Designing a minibinder against phosphatidylglycerol/phosphatidylinositol transfer protein

The target was the phosphatidylglycerol/phosphatidylinositol transfer protein from leotiomyceta.

Target sequence: MKLLSTTAAVLLLAAPLSASARSLDFFDFNQQSPISTADKAFPVAGDNPLTYCSDPSNNILQIDSVDLSPNPPQPGQTLTIVAKGTFREKVDEGSKVLLQVKYGLIRLINQEADLCEQIENVDLHCPLEKGKMTFTKDVELPKEIPPGKYSVLADVYTEDKRKITCLEANDIVFNR

Starting binder sequence: LLYFFLYLFTGEPFADLAAYARLMRRLHRNLRRDIRERGGSREALREARAFTAFYRRFMRKVNQ

Structure prediction before any mutation:
């Protein structure tokens, strides 16, 4: 009776995995590489490097455009940010923002904060009323930045976890 | 854009050298914490060394 179990094991190992391994060309050029690899993300309109984290169609904040001047931002210079968008509903106390900043593989920041507290730093105040909003801010950049590749993710949601917006920028490179 | 989010979370202008030095110290501390908590792959350790080399040079200038 023990001798029959060895025959069954041989059957299982040989056939399915070998056939599956031959589909390696499956990830080859089926997608239009100039477009599909660059456009898998949902881009944010305007002159910026942002993408949405996921389908933005149900976001409470509908962004019309984000424009950076200069783009790309220059160390030691002022960066002007102009963002235009529409809140589908009032955004009030209890909302959160999760900020993740990576240096290569290392998480330099992985922190959730109170949205209404944090926006005070850019002279905004809750409630953020339903309707159109234009936001303009000048940020002075430092002259020296650790060289490397950065990524940023900002996830913003209500107290009951409905998505206000989620934005990311990957492959931000500084050489000096 | 990175600096906008950092400014949003810190509330301090980066043109101020003291404020930027405080940010760099916080980021270096967080870098060390992340390596300690998640372990360092070879690539992550290489990245950590590069950041730390910059941090040391920067802080030496600040302390002049």
């Amino acid at each position: 009776m023990k001798l029959l179990s060895t025959t069954a094991a041989v059957l299982l190992l040989a056939a399915p995995l070998s056939a599956s391994a031959r589909s390696l060309d499956f990830f080859d050029f089926n997608q239009q590489s100039p477009i599909s690899t660059a456009d898998k993300a949902f881009p944010v309109a305007g002159d910026n490097p942002l993408t949405y984290c996921s389908d933005p169609s149900n976001n409470i904040l509908q962004i019309d455009s984000v424009d950076l001047s200069p783009n790309p931002p220059q160390p030691g210079q002022t960066l002007t940010i102009v963002a235009k968008g529409t809140f589908r509903e009032k955004v009030d106390e209890g909302s959160k923002v999760l900020l993740q900043v990576k240096y290569g593989l290392i998480r330099l920041i992985n922190q959730e904060a109170d949205l209404c507290e944090q926006i005070e730093n850019v002279d905004l105040h809750c409630p953020l009323e339903k309707g159109k909003m234009t936001f303009t801010k000048d940020v002075e950049l430092p002259k020296e930045i650790p060289p490397g590749k950065y990524s940023v993710l900002a996830d913003v949601y209500t107290e009951d976890k409905r998505k206000i917006t989620c934005l990311e920028a990957n492959d931000i490179v500084f050489n000096r | 854009l990175l600096y906008f989010f950092l400014y949003l979370f810190t509330g301090e202008p980066f043109a101020d050298l003291a404020a930027y030095a405080r940010l760099m110290r916080r980021l270096h501390r967080n870098l060390r914490r992340d390596i300690r908590e998640r372990g360092g792959s070879r690539e992550a350790l290489r990245e950590a060394r590069a950041f730390t080399a910059f941090y040391r040079r920067f802080m030496r200038k600040v302390n002049q």

All structures and binding changes described here were computed predictions, not measurements.

1. The binder mutation p.Leu8His was likely a wash for predicted binding. In helix 1, Leu8 had touched target Gln118 and Val122, and its backbone had hydrogen-bonded to target Asn121. Histidine kept only Gln118, to which it added a hydrogen bond. The polar gain may have offset the losses, and the starting sequence remained the best design so far.

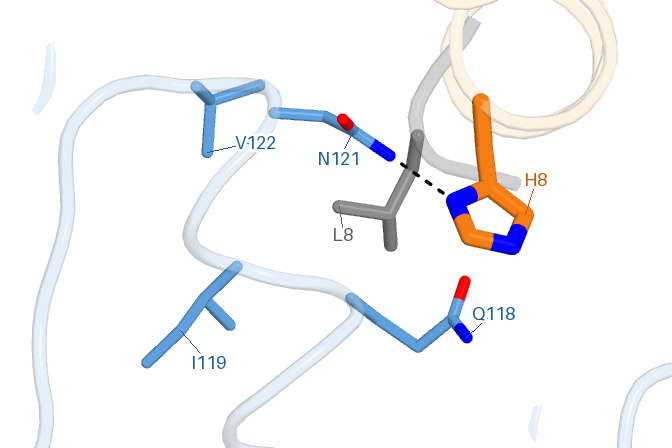
The p.Leu8His site, with the old side chain gray, the new one orange, and target Gln118, Asn121 and Val122 blue. Only one of the repeated predictions is pictured each time, with dashes for its possible hydrogen bonds; the text counts only contacts that most of the models share.

2. After p.Phe54Leu, the binder showed a large loss in predicted affinity relative to the best design so far. Phe54, in helix 3, had lain along the target loop from Glu144 to Pro147. Leucine reached Pro146 and Pro147 but missed Glu144 and Ile145, suggesting that this loop needed the breadth of an aromatic ring.

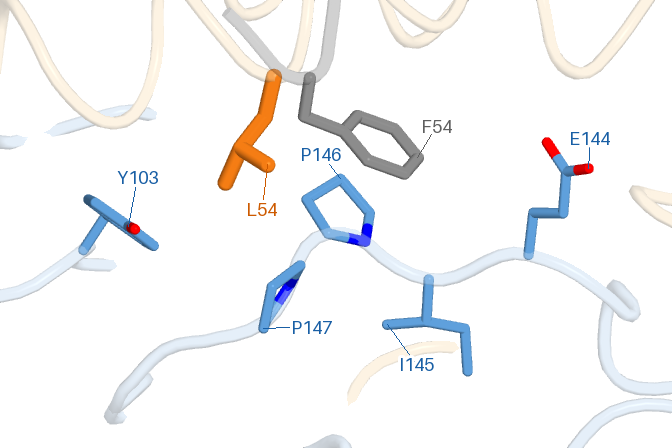
The p.Phe54Leu site with target Tyr103 and Glu144 through Pro147.

3. With p.Phe54Val present, the binder's modelled hold loosened greatly. Valine also met only the prolines of that target loop, and binder Phe14 lost target Pro142. A smaller hydrophobic side chain again seemed unable to replace the ring, so Phe54 stayed.

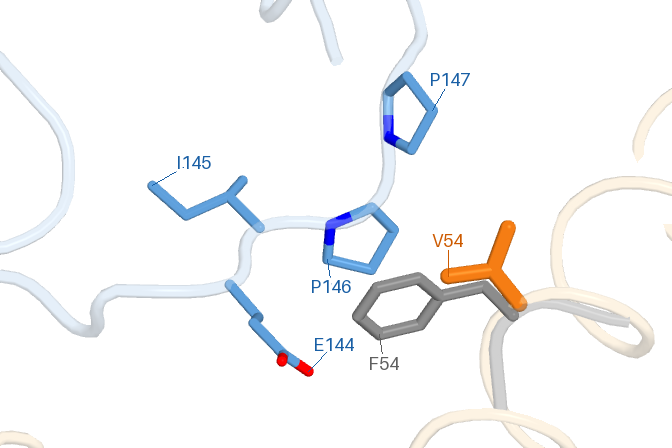
The p.Phe54Val site with target Glu144 through Pro147.

4. Next came p.Leu31Met, which left predicted binding about the same. In helix 2, Leu31 had rested against target Ile106 and Leu108. Methionine kept only Ile106, which binder Ile35 no longer touched. These losses were apparently tolerable, but the mutation was not kept.

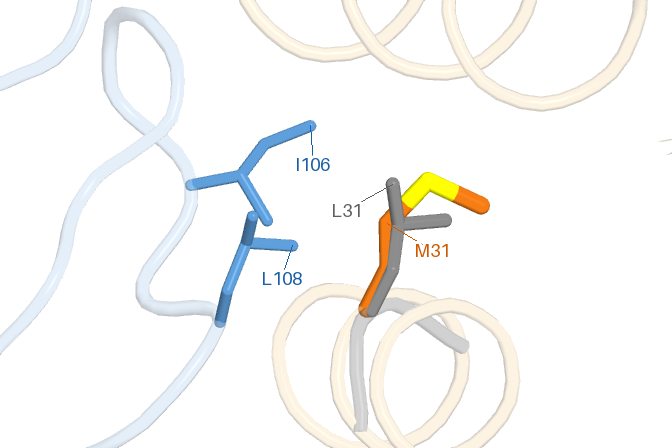
The p.Leu31Met site with target Ile106 and Leu108.

5. The mutation p.Asp34Tyr was predicted to be a wash. Asp34, in helix 2, had formed a salt bridge with target Arg107 and a hydrogen bond to its backbone. Tyrosine gave these up but still touched target Ile106 and Arg107, and it bonded to the backbone of target Leu105 as binder Arg38 ceased to. The new arrangement may have compensated for the lost charge pair. Asp34 was retained.

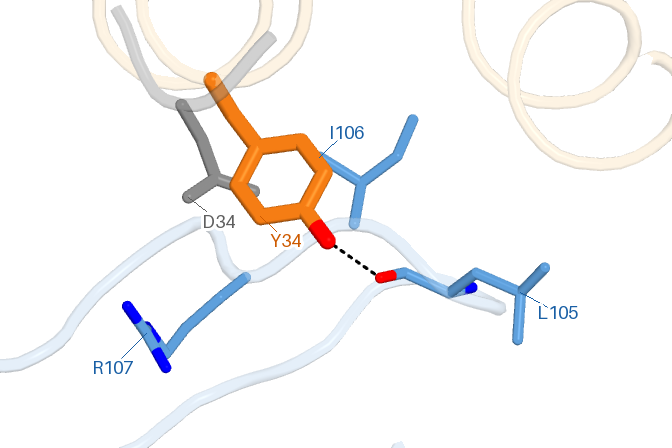
The p.Asp34Tyr site with target Leu105, Ile106 and Arg107.

6. After p.Leu31Phe, computed affinity fell far below that of the best design so far. The ring touched target Ile106 and Leu108 as leucine had, but binder Asn30 lost its close fit against Leu108, and binder Asp34 against Ile106. A rigid ring may have crowded its neighbours where flexible methionine could adapt.

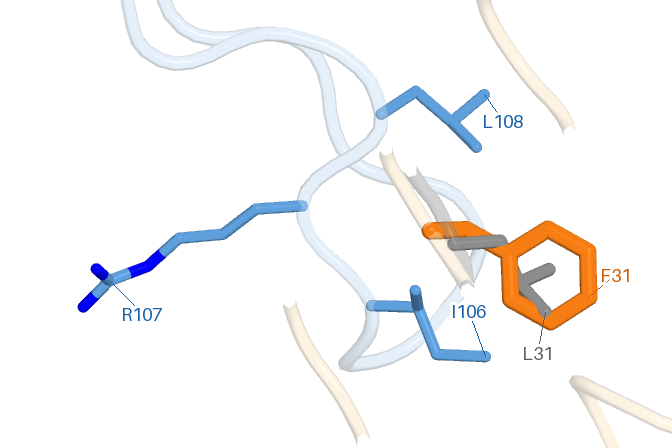
The p.Leu31Phe site with target Ile106, Arg107 and Leu108.

7. With p.Phe9Tyr present, the binder's predicted hold tightened. In helix 1, Phe9 had contacted target Val97, Leu99, Gln111 and Ala113. Tyrosine kept Leu99 and Gln111 and exchanged the others for target Ile109, while binder Arg26 lost its hydrogen bond to Gln111. A ring with a polar tip may have suited this partly polar strand surface, although no steady hydroxyl bond appeared. This became the best design so far, and Tyr9 was carried forward.

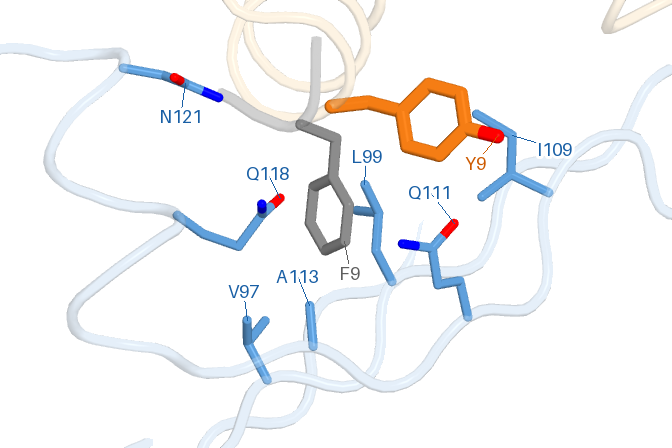
The p.Phe9Tyr site with target Val97, Leu99, Ile109, Gln111 and Ala113.

8. Consider p.Leu1Phe, which badly hurt predicted binding. At the binder's amino terminus, Leu1 had nestled against target Pro49, Leu50 and Val152. Phenylalanine kept Leu50 but otherwise met target Val66, Leu68 and Ile81, and binder Tyr9 lost target Leu99. The new hydrophobic contacts apparently could not replace the original fit.

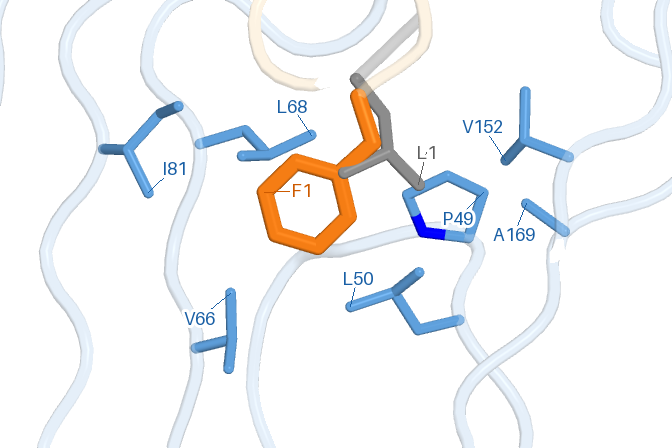
The p.Leu1Phe site with target Pro49, Leu50, Val66, Leu68, Ile81 and Val152.

9. The mutation p.Leu27Met was likely neutral for modelled binding. Leu27, in helix 2, had leaned on target Leu108 and Ile109, whereas methionine reached only Leu108. Gains in helix 1, including a hydrogen bond from binder Tyr9 to target Gln111, may have balanced the loss. Leu27 stayed.

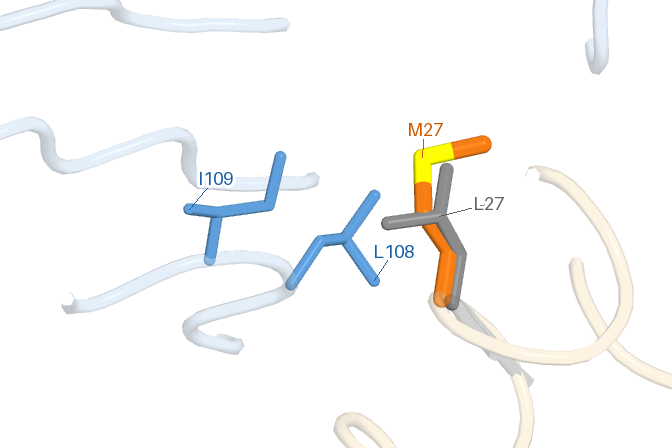
The p.Leu27Met site with target Leu108 and Ile109.

10. After p.Phe51Ile, the binder showed a steep drop in predicted affinity from the best design so far. From helix 3, Phe51 had spanned target Tyr103, Leu108 and Pro146. Isoleucine lost Leu108, suggesting that the ring's reach was needed to bridge these parts of the target.

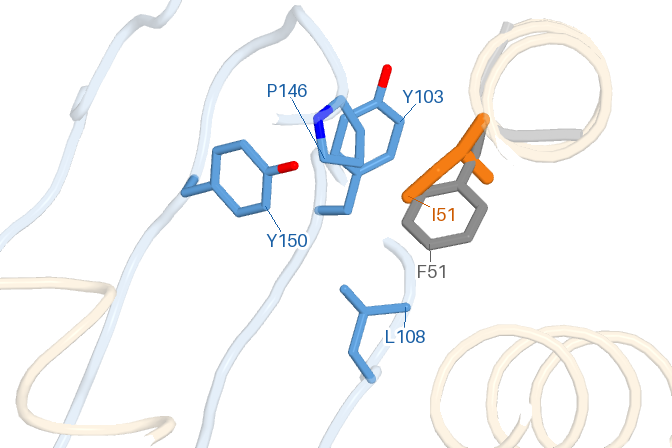
The p.Phe51Ile site with target Tyr103, Leu108, Pro146 and Tyr150.

11. With p.Tyr3Trp present, the computed hold stayed about the same. Either ring at this helix 1 position contacted target Leu141, Pro142, Ile145 and Phe174. This hydrophobic patch seemed to accept a larger aromatic without rewarding it, and Tyr3 was retained.

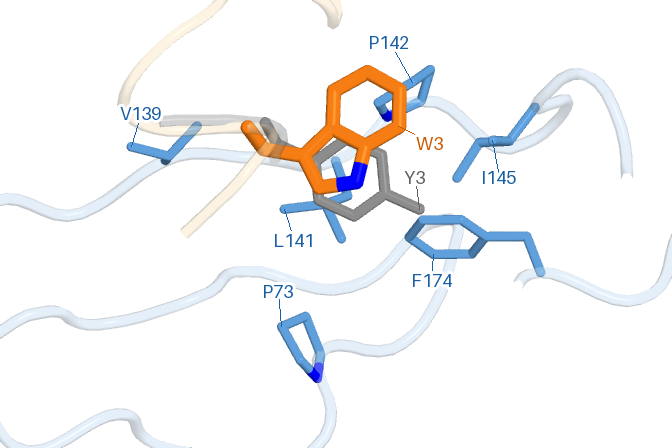
The p.Tyr3Trp site with target Leu141, Pro142, Ile145 and Phe174.

12. The next design carried p.Pro13Asp, which made little difference to predicted binding. Pro13, in the loop after helix 1, had no steady target contact, and aspartate only grazed target Glu140. Binder Tyr7 gained hydrogen bonds to target Lys137 and the Asn121 backbone, while binder Tyr3 and Phe14 lost hydrophobic contacts. These shifts may have cancelled, and the mutation was dropped.

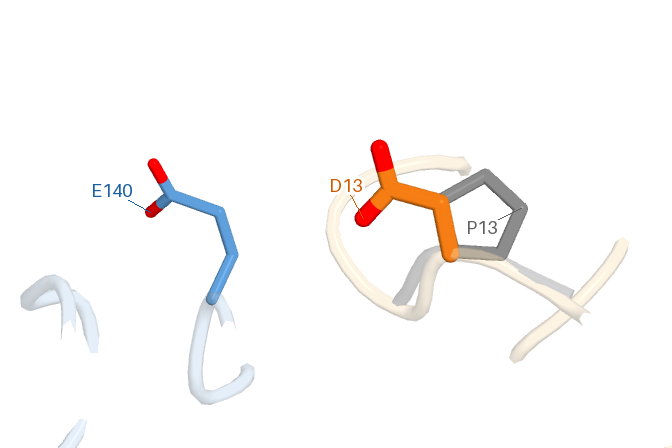
The p.Pro13Asp site with target Glu140.

13. The mutation p.Phe14Leu was a predicted improvement. In the same binder loop, Phe14 had covered target Val139, Leu141 and Pro142, whereas leucine touched only Pro142. That change alone did not explain the gain. However, binder Ala15 now met target Glu140 and binder Phe58 met target Glu144, so leucine may have let the binder settle better. This design, with Tyr9 and Leu14, became the best design so far.

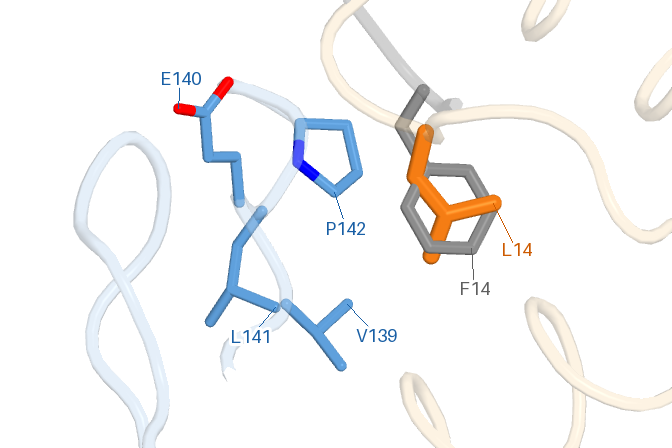
The p.Phe14Leu site with target Val139 through Pro142.

14. After p.Leu14Val, the binder lost predicted affinity relative to the best design so far. Valine still touched target Pro142, but binder Leu2, Tyr3 and Tyr7 parted from target Ile145, Pro73 and Val139, respectively. The shorter, beta-branched side chain may have altered the loop and, through it, the seating of helix 1.

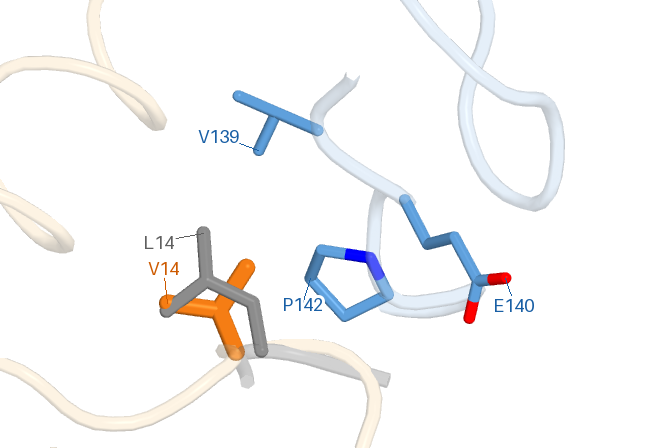
The p.Leu14Val site with target Val139, Glu140 and Pro142.

15. With p.Phe54Tyr present, the modelled hold was essentially unchanged. Tyrosine preserved the ring's contacts from target Glu144 to Pro147 and added hydrogen bonds to Glu144 and the Ile145 backbone. Aromatic coverage seemed to be what mattered, perhaps because the new bonds merely replaced bonds to water. Phe54 stayed.

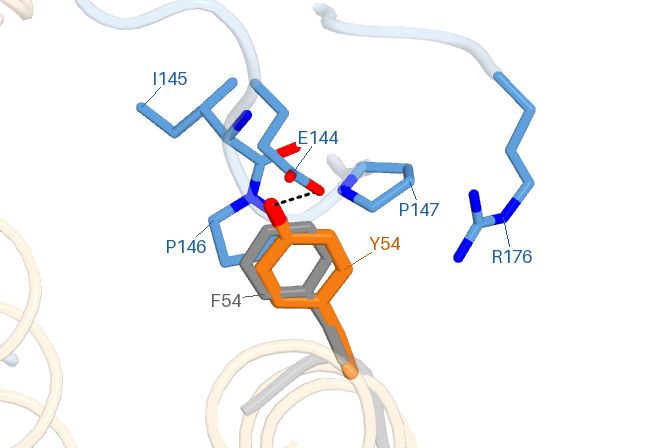
The p.Phe54Tyr site with target Glu144 through Pro147 and Arg176.

16. Consider p.Ile35Met, which did not appreciably change predicted binding. Both side chains reached from helix 2 to target Ile106, so the exchange apparently supplied an equivalent hydrophobic contact. It was not carried forward.

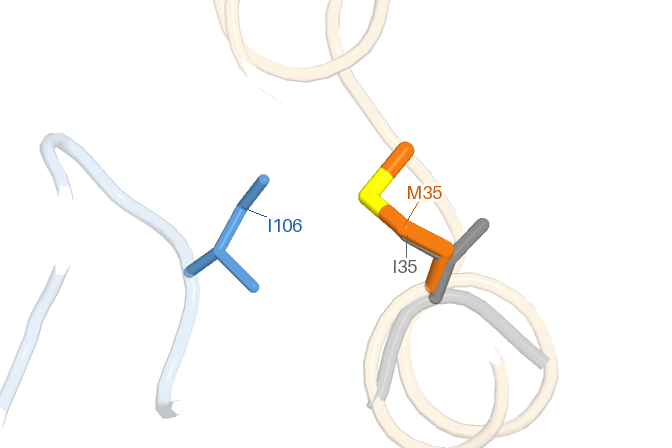
The p.Ile35Met site with target Ile106.

17. The mutation p.Tyr3Arg was a predicted setback. Arginine kept tyrosine's contacts with target Leu141, Pro142, Ile145 and Phe174 but lost target Pro73, and binder Leu2 lost Ile145. Its charged tip probably suited this hydrophobic patch less well than either aromatic ring had.

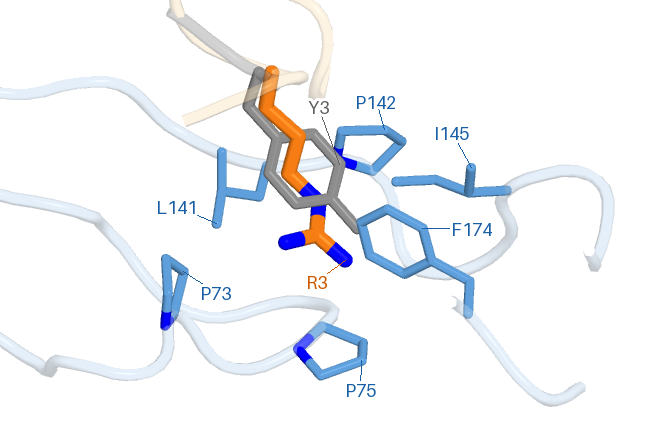
The p.Tyr3Arg site with target Pro73, Leu141, Pro142, Ile145 and Phe174.

18. After p.Asp34Asn, expected affinity fell below that of the best design so far. Asparagine kept target Ile106 but lost all contact with target Arg107, including the salt bridge and backbone hydrogen bond. Binder Arg38 also stopped resting against Arg107. Since uncharged tyrosine had been tolerated, the likely cause was losing these interactions with nothing to replace them.

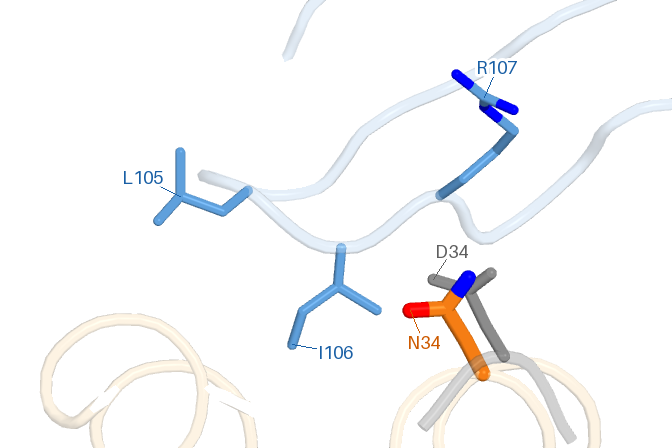
The p.Asp34Asn site with target Leu105, Ile106 and Arg107.

19. With p.Leu27Phe present, the predicted hold loosened. Phenylalanine met target Leu108 and Ile109 as leucine had, but binder Leu1, Leu2 and Tyr3 lost target Val152, Ile145 and Pro73, respectively. The ring's bulk may have displaced the binder's amino-terminal end in a way that methionine had not.

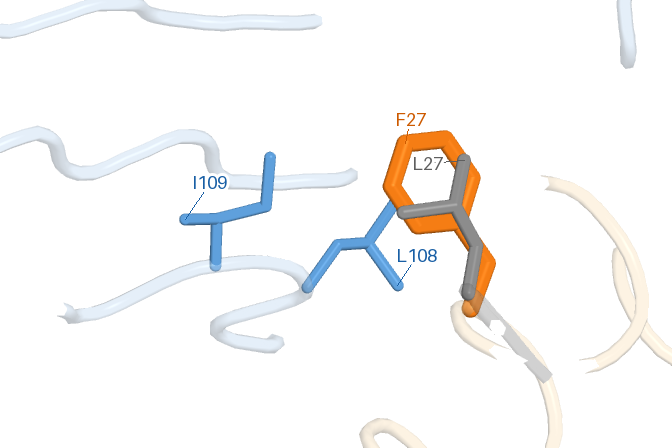
The p.Leu27Phe site with target Leu108 and Ile109.

The best design overall was design 13, which combined p.Phe9Tyr and p.Phe14Leu. It was predicted to bind far better than the starting binder, and its interface was modelled with confidence.

Final binder sequence: LLYFFLYLYTGEPLADLAAYARLMRRLHRNLRRDIRERGGSREALREARAFTAFYRRFMRKVNQ

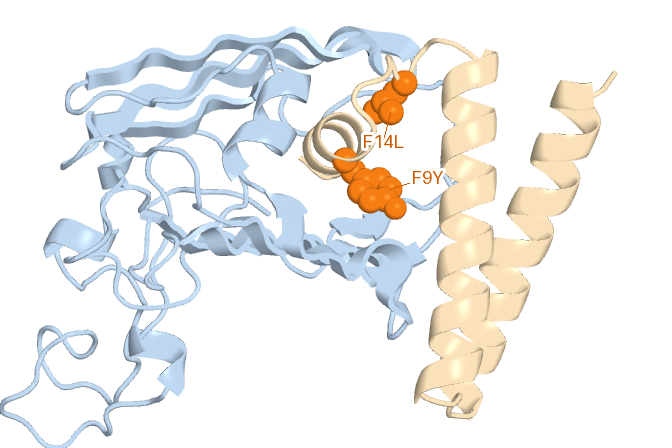
The whole final complex, with the target pale blue, the binder pale orange, and binder Tyr9 and Leu14 as orange spheres.

The predictions favored a broad, mostly hydrophobic interface. On binder helix 3, they called for aromatic rings: Phe51 to bridge target Tyr103, Leu108 and Pro146, and phenylalanine or tyrosine at position 54 to cover target Glu144 through Pro147. In and around helix 1, they favored leucine at position 1, an aromatic at 3, tyrosine at 9 against the target's strands, and leucine at 14 beside target Pro142. On helix 2, leucine or methionine served at positions 27 and 31, and isoleucine or methionine at 35. Position 34 needed a side chain that stayed engaged with target Arg107, as aspartate and tyrosine did.

The predictions disfavored smaller aliphatic side chains at binder positions 51 and 54, phenylalanine at 1, 27 and 31, arginine at 3, valine at 14 and asparagine at 34. Added hydrogen bonds were no guarantee of a predicted gain, and the target seemed to favor side chains sized to fit their own sites while leaving the rest of the binder well seated.